Side-chain replacements in a nanobody against phosphoglycerate mutase

The target is a phosphoglycerate mutase from Bacillales, possibly a single domain of the protein. The site is made mostly of loops, with contributions from helices and a strand.

Target sequence: MLLLILRHGQTEADILNVHEGRADYEMTETGHKQAKKMAQYISSKFNPNVVISSTMTRTKQTTEHIVKSLSTQVVYDQRLVEWNNGVLAGLKREEALKRYPMPPNGRPLTEAIEEGESELAFRHRVEEAIYEILEQYKDSDQILIVSHGGTISHLLNILLGYSITGGMIFPTADLGLHCIEIKEDKKIVRFLNYSLERFQ

The binder is a 120-residue nanobody, which starts as: EVQLVESGGGLVKPGGSLRLSCAASGFTIRDYVMAWFRQAPGKEREFVSAIFTDGDTYYADSVKGRFTISRDNAKNSLYLQMNSLRAEDTAVYYCAAFHAFGYGFLVVYWGQGTLVTVSS

Predicted structure:
Amino acid sequence: MLLLILRHGQTEADILNVHEGRADYEMTETGHKQAKKMAQYISSKFNPNVVISSTMTRTKQTTEHIVKSLSTQVVYDQRLVEWNNGVLAGLKREEALKRYPMPPNGRPLTEAIEEGESELAFRHRVEEAIYEILEQYKDSDQILIVSHGGTISHLLNILLGYSITGGMIFPTADLGLHCIEIKEDKKIVRFLNYSLERFQ
Amino acid sequence: EVQLVESGGGLVKPGGSLRLSCAASGFTIRDYVMAWFRQAPGKEREFVSAIFTDGDTYYADSVKGRFTISRDNAKNSLYLQMNSLRAEDTAVYYCAAFHAFGYGFLVVYWGQGTLVTVSS
């Protein structure tokens, strides 16, 4: 089985320099152009049996480009949405740093930012999603997941066996693509964070 | 294993300049929000400046126009250029690394601090 994991394209939050998370901004014109090209690349190199997307607008817009290039089933899974950043959502980064200063000892894994979710709750829902996806689609040759930077980092940590306390971060560029091959008794990282240079 | 080590602190006269450095080992700073904080005697640690993974920079109002944050991902190092120093800039300055994507700025690593004294 090939597991393809794709981040959505550039959004208006990037232009506005605000915290995104649960703030449901749309992709920019640049984001749409990048998504179209990535969809063409995926259709030329791969053949996903199912596309599983987060329910956020920016991932739905990315997925729409994929579906136009592929004749495949699309499933939406709310557990694949980005970290719930609560009171930070939609704030400019400068204002966020002033109003919600970085805690000097960090935030415990069990504590949520106001109106948000804890790191532990975030990882838990991502674990449920990926374990259920892999069981439900165990006979599929290729799965494409469309999600967000924070969620993808947890997906990769989970798939590669890193604990929540391991400190491992897997960055993903806009329209960055990961490919993990899952065999009976091993996982093979084919590539991480592949992006099409002409639009970056 | 993982370390942030500040250097470049010292005694300087008002109006003078210093350049602080922070060398990271055991991790790659490229994927982190890097920041400077300071703590004056008897006061709480306060935000000074941050540089995000996309290169955007932010400054506390008290240092805007006088301090410049920068980083060199190839050297795995963070810098703070401090110009037009004032007595109220006297503090221990700390380098910090924070989670790069949307987790509410989890503190991952702190440095040990470097003392800056601004005095006649």

All structures here are computed, and calculation rather than measurement also decides whether a replacement strengthens binding, weakens it or leaves it alone. Numbering is sequential along each chain and follows no antibody scheme. Each round makes one replacement in the current lead, the best design so far, and is compared with it.

Round one makes V108S in CDR3. The starting nanobody cannot be placed reliably on the target, so the valine has no contacts to describe. Predicted affinity increases, and this variant becomes the current lead. The serine rests against target M102. A small polar group may suit this spot, though without a starting pose the comparison is uncertain.

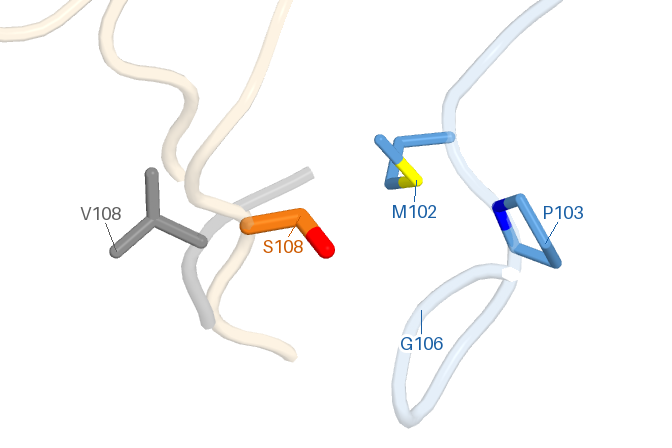
V108S near target M102, P103 and G106, with the old binder overlaid on the new pose, the old side chain gray, the new one orange and target residues blue. The close-ups each come from a single predicted structure, whose polar contacts are dashed; a bond that most other predictions lack is treated as absent in the text.

Round two, H99L, replaces a CDR3 histidine that has no consistent contact with the target. The variant is predicted to bind far better and is carried forward. The leucine finds no regular partner either, but hydrogen bonds appear from the backbone of binder G102 to target H19, and from binder S108 to the backbone of target P103. The effect is probably indirect, through the shape of CDR3.

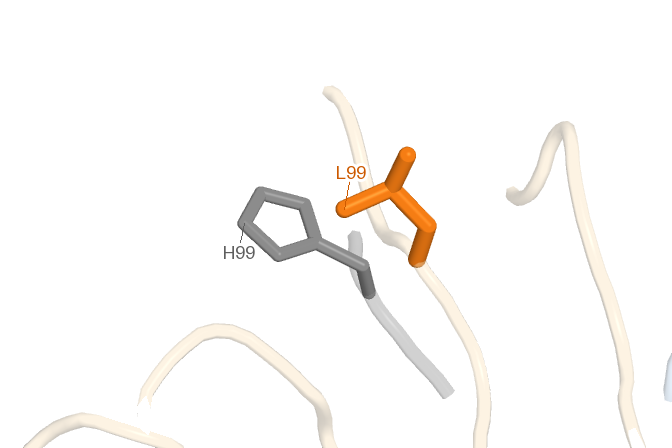
H99L, with no target residue near enough to be drawn.

Round three tries A35Y in CDR1, where the alanine just grazes target L97. The calculation strongly disfavors it. The tyrosine does press against L97, but the nanobody shifts. Despite some new contacts elsewhere, binder F37, F47 and F52 lose target P101, K98 and E94, respectively. The ring seems too large to fit without displacing its neighbors.

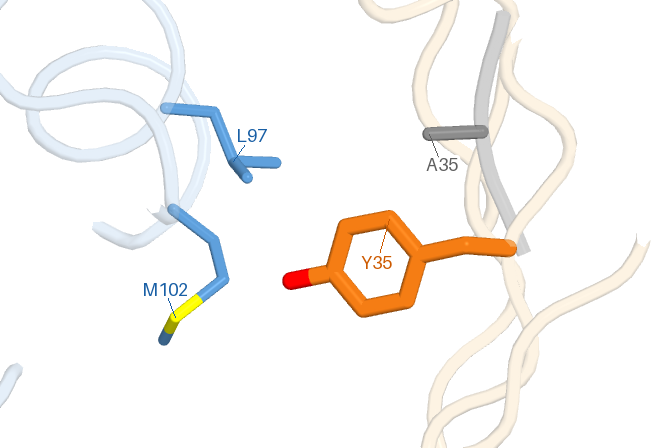
A35Y with target L97 and M102.

In round four, F105I replaces a CDR3 ring that lies against target H19 and L97. Predicted affinity is about the same, and the current lead stays. The isoleucine contacts target M102 instead, and binder Y103 reaches target G149, while contacts elsewhere with target H19, P101 and P103 are lost. The gains and losses may roughly cancel.

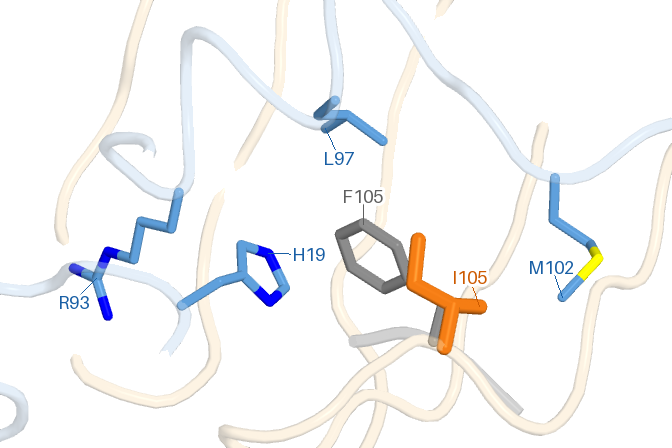
F105I with target H19, R93, L97 and M102.

Round five makes Y103T. This CDR3 tyrosine sits against target E82, W83 and G150, and its backbone hydrogen-bonds to target N85. The replacement is predicted to impair binding. Threonine keeps most of those partners and adds target G21, but misses G150, and binder G102 loses its backbone hydrogen bonds to target H19 and E20. The long ring may help seat the whole turn.

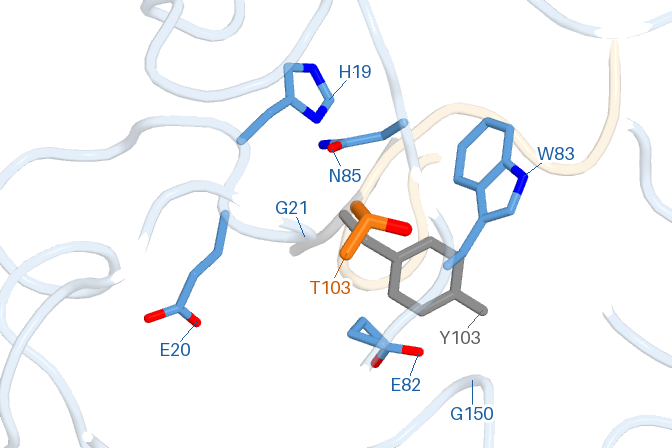
Y103T among target G21, E82, W83, N85 and G150.

Round six, Y103H, puts a smaller, more polar ring in place of the same tyrosine beside target W83. Predicted affinity decreases sharply. The histidine keeps the backbone bond to target N85 but otherwise moves over to target H19, E20 and G21, while binder G102 and G104 lose their hydrogen bonds to that loop. Being aromatic is apparently not enough here.

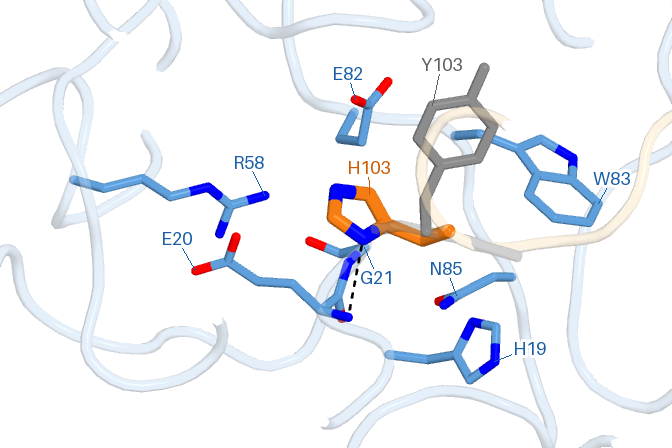
Y103H among target H19, E20, G21, E82, W83 and N85.

Round seven makes G102D, at a CDR3 glycine whose backbone hydrogen-bonds to target H19 and E20. This is predicted to improve binding, and it joins the current lead. The backbone bonds survive, and the aspartate forms a salt bridge with target R7. Binder L106 also meets target W83, though binder W110 leaves target P103. The new ion pair presumably outweighs repulsion from nearby target E20 and E82.

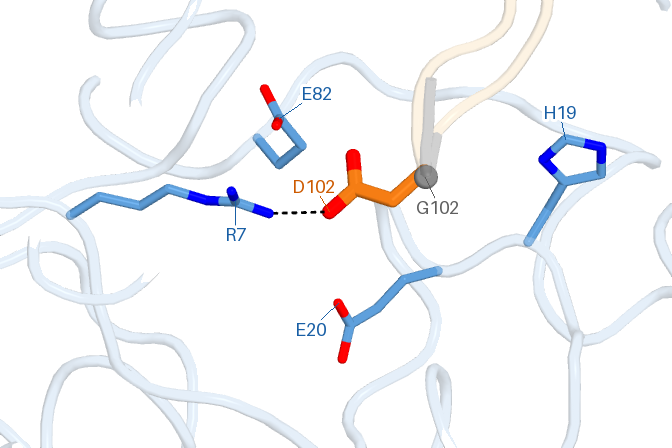
G102D with target R7, H19, E20 and E82.

Round eight, G104L, changes the next CDR3 glycine, whose backbone also bonds to target H19. The variant is predicted to bind much worse. The leucine makes no lasting contact, the pose moves, and CDR2 loses its salt bridges to target R93 and a contact with target E94. The turn probably needs either the small size of glycine or its backbone freedom.

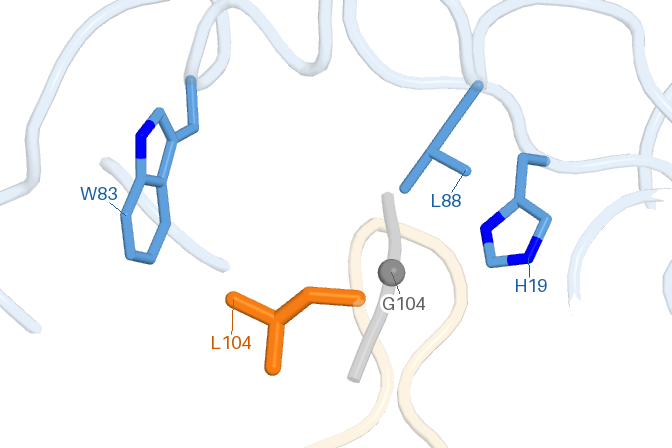
G104L with target H19, W83 and L88.

Round nine tries Y103K, removing the ring that now lies against target E82, W83, N85 and G150. It is heavily disfavored by the calculation. The lysine forms salt bridges with target D14 and E20, but comes close to the positive target R7, and binder D102 loses its backbone hydrogen bonds. Charge pairing elsewhere seems a poor substitute for the tyrosine's fit.

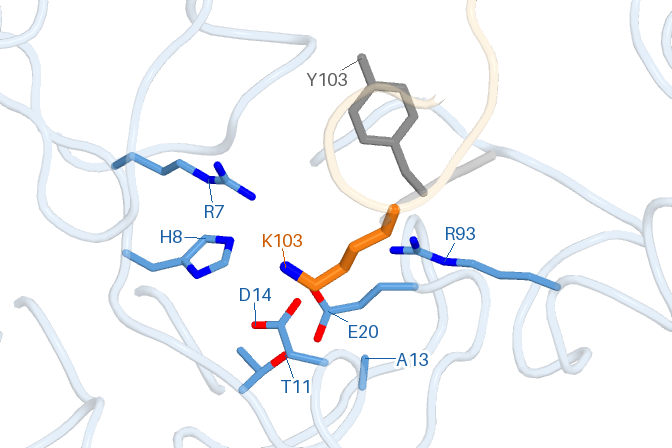
Y103K near target R7, A13, D14 and E20, with the old binder overlaid on the new pose.

In round ten, Y103Q offers a neutral amide in place of that tyrosine and its contacts around target W83. Predicted affinity decreases. Glutamine retains target E82 and W83 and the backbone bond to N85, but misses G150. Farther off, the salt bridges to target R93 disappear and binder F101 leaves target I169. None of the four substitutes touches G150, which suggests that the tyrosine's reach and shape matter.

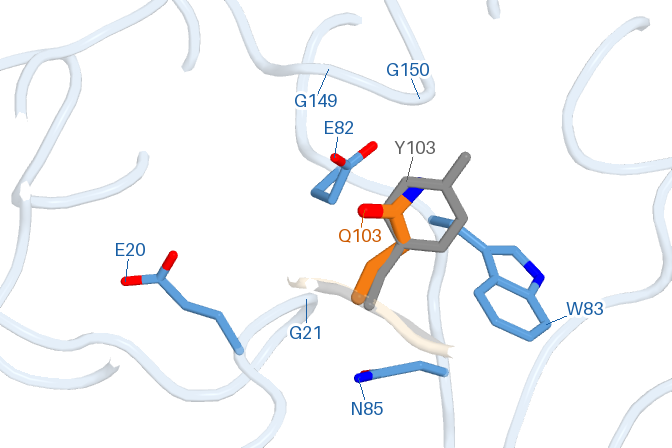
Y103Q among target E82, W83, N85, G149 and G150.

Round eleven, F105L, returns to the phenylalanine against target H19 and L97. The replacement is predicted to impair binding severely. Leucine only brushes those residues and target M102. Since isoleucine was tolerated in an earlier lead, a ring may not be essential. The difference could be that isoleucine found firm alternative packing and leucine does not.

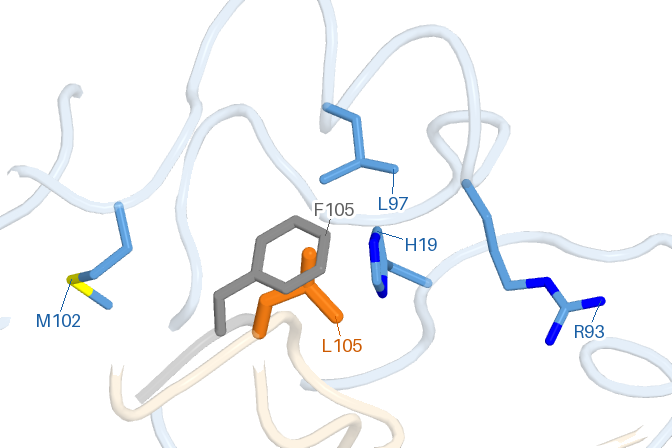
F105L with target H19, R93, L97 and M102.

Round twelve makes F52Q in CDR2, where the ring covers R93, E94 and L97 on a target helix. Predicted affinity falls steeply. Glutamine keeps only a glancing contact with E94, the salt bridges from binder D54 and D56 to R93 are lost, and binder L106 leaves target W83. The broad nonpolar ring likely holds CDR2 against the helix, positioning those aspartates.

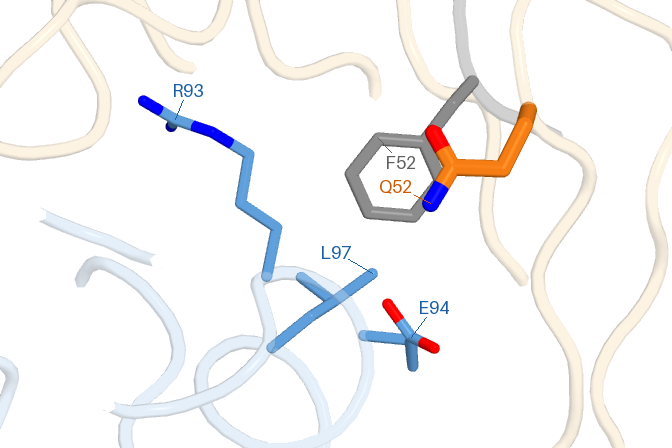
F52Q with target R93, E94 and L97.

Round thirteen, S108T, adds a methyl group to the serine that touches target M102 and hydrogen-bonds to the backbone of target P103. The calculation disfavors it. Threonine still touches M102 but loses the hydrogen bond. Binder R45 gains target P104, while binder D56, F98 and W110 each give up an interaction. Threonine and the original valine both branch at the beta carbon, which may hinder a close approach to the target backbone.

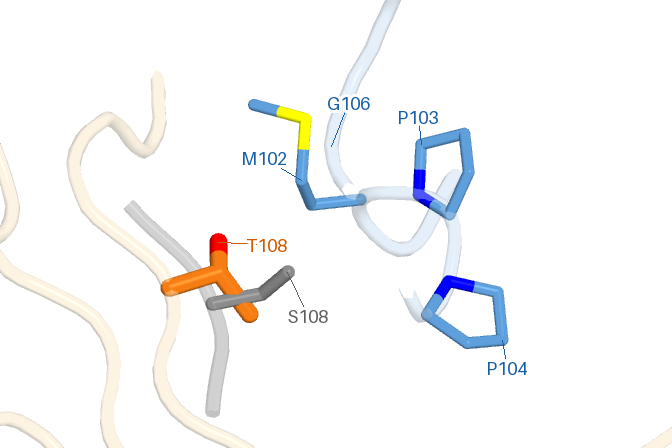
S108T with target M102, P103, P104 and G106.

Round fourteen, D54N, neutralizes a CDR2 aspartate that forms a salt bridge with target R93. This variant is predicted to bind far worse. Asparagine has no stable partner, binder D56 loses its bridge too, and R93 instead bonds to the backbone of binder F101. Contacts with target H19 and P101 also suffer. With the side chain's size nearly unchanged, the missing charge is the likely cause.

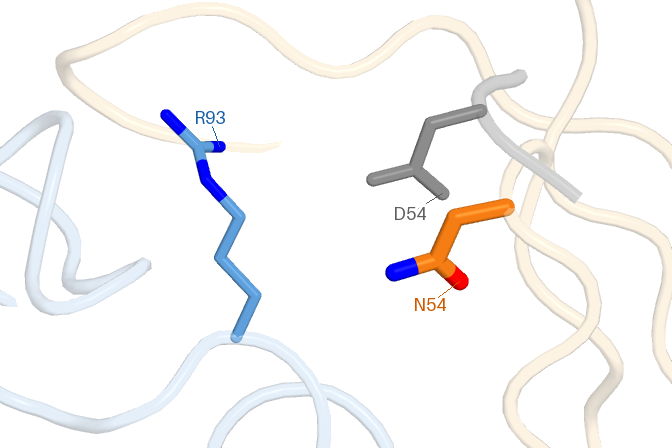
D54N with target R93.

Round fifteen makes F101W, enlarging a CDR3 ring that rests on target I169. A large decrease in predicted affinity follows. Tryptophan still rests on I169, and the only contact lost is between binder L106 and target W83. The contacts do not explain an effect this large.

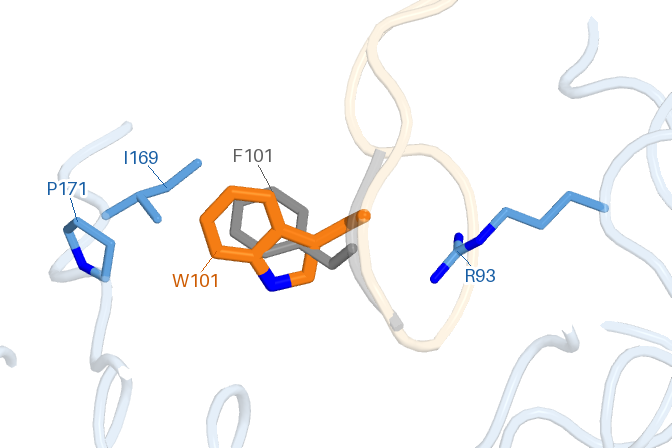
F101W with target R93, I169 and P171.

Round sixteen, V107S, replaces a CDR3 valine in light contact with target M102 and I169. It is predicted to impair binding. Serine only skims M102, and both the salt bridges to target R93 and the contact of binder L106 with target W83 are lost. The valine may support the loop's conformation more than it holds the target directly.

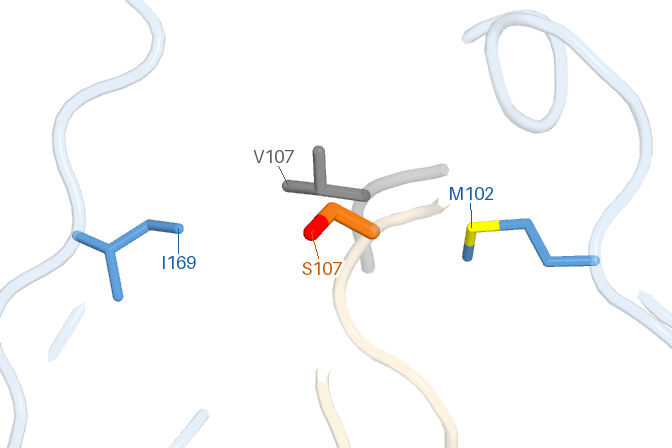
V107S with target M102 and I169.

The best design overall is thus the lead from round seven, carrying V108S, H99L and G102D. It is predicted to bind far better than the start, and its interface is modelled with confidence.

Its sequence: EVQLVESGGGLVKPGGSLRLSCAASGFTIRDYVMAWFRQAPGKEREFVSAIFTDGDTYYADSVKGRFTISRDNAKNSLYLQMNSLRAEDTAVYYCAAFLAFDYGFLVSYWGQGTLVTVSS

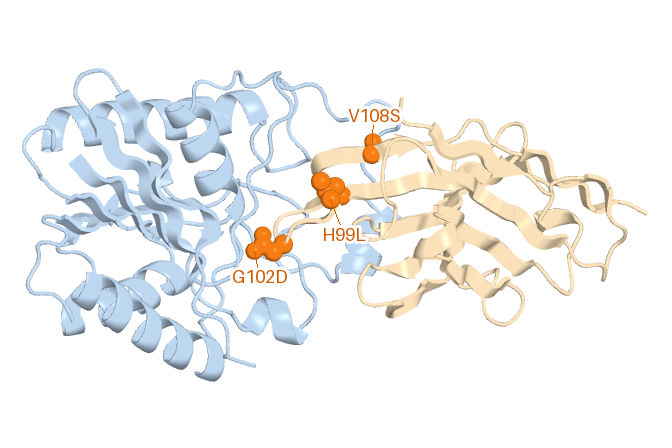
The whole final complex, with the target pale blue, the binder pale orange and the side chains that differ from the start as orange spheres.

The predictions favor a binder whose CDR3 fits closely into the target's loops. That means an aspartate at binder 102 for target R7, a tyrosine at 103 spanning target E82, W83, N85 and G150, and a glycine at 104, with the backbone of this turn bonding to target H19, E20 and N85. Around it, hydrophobic binder F98, F101, F105 and L106 cover target L97, P101, M102, I169 and W83. Serine is preferred at binder 108 for the backbone of target P103, and aliphatic residues at binder 99 and 107 despite their scant direct contact.

On the target helix, the predictions favor binder F52 alongside acidic D54 and D56, which pair with target R93. Binder Y58 and framework F37, F47 and W110 complete the modelled interface, though they were not varied. The calculations argue against extra bulk at binder 35, 101 and 104, beta branching at 108, leucine at 105, polar replacements at 52 and 107, and loss of the charge at 54 or the tyrosine at 103.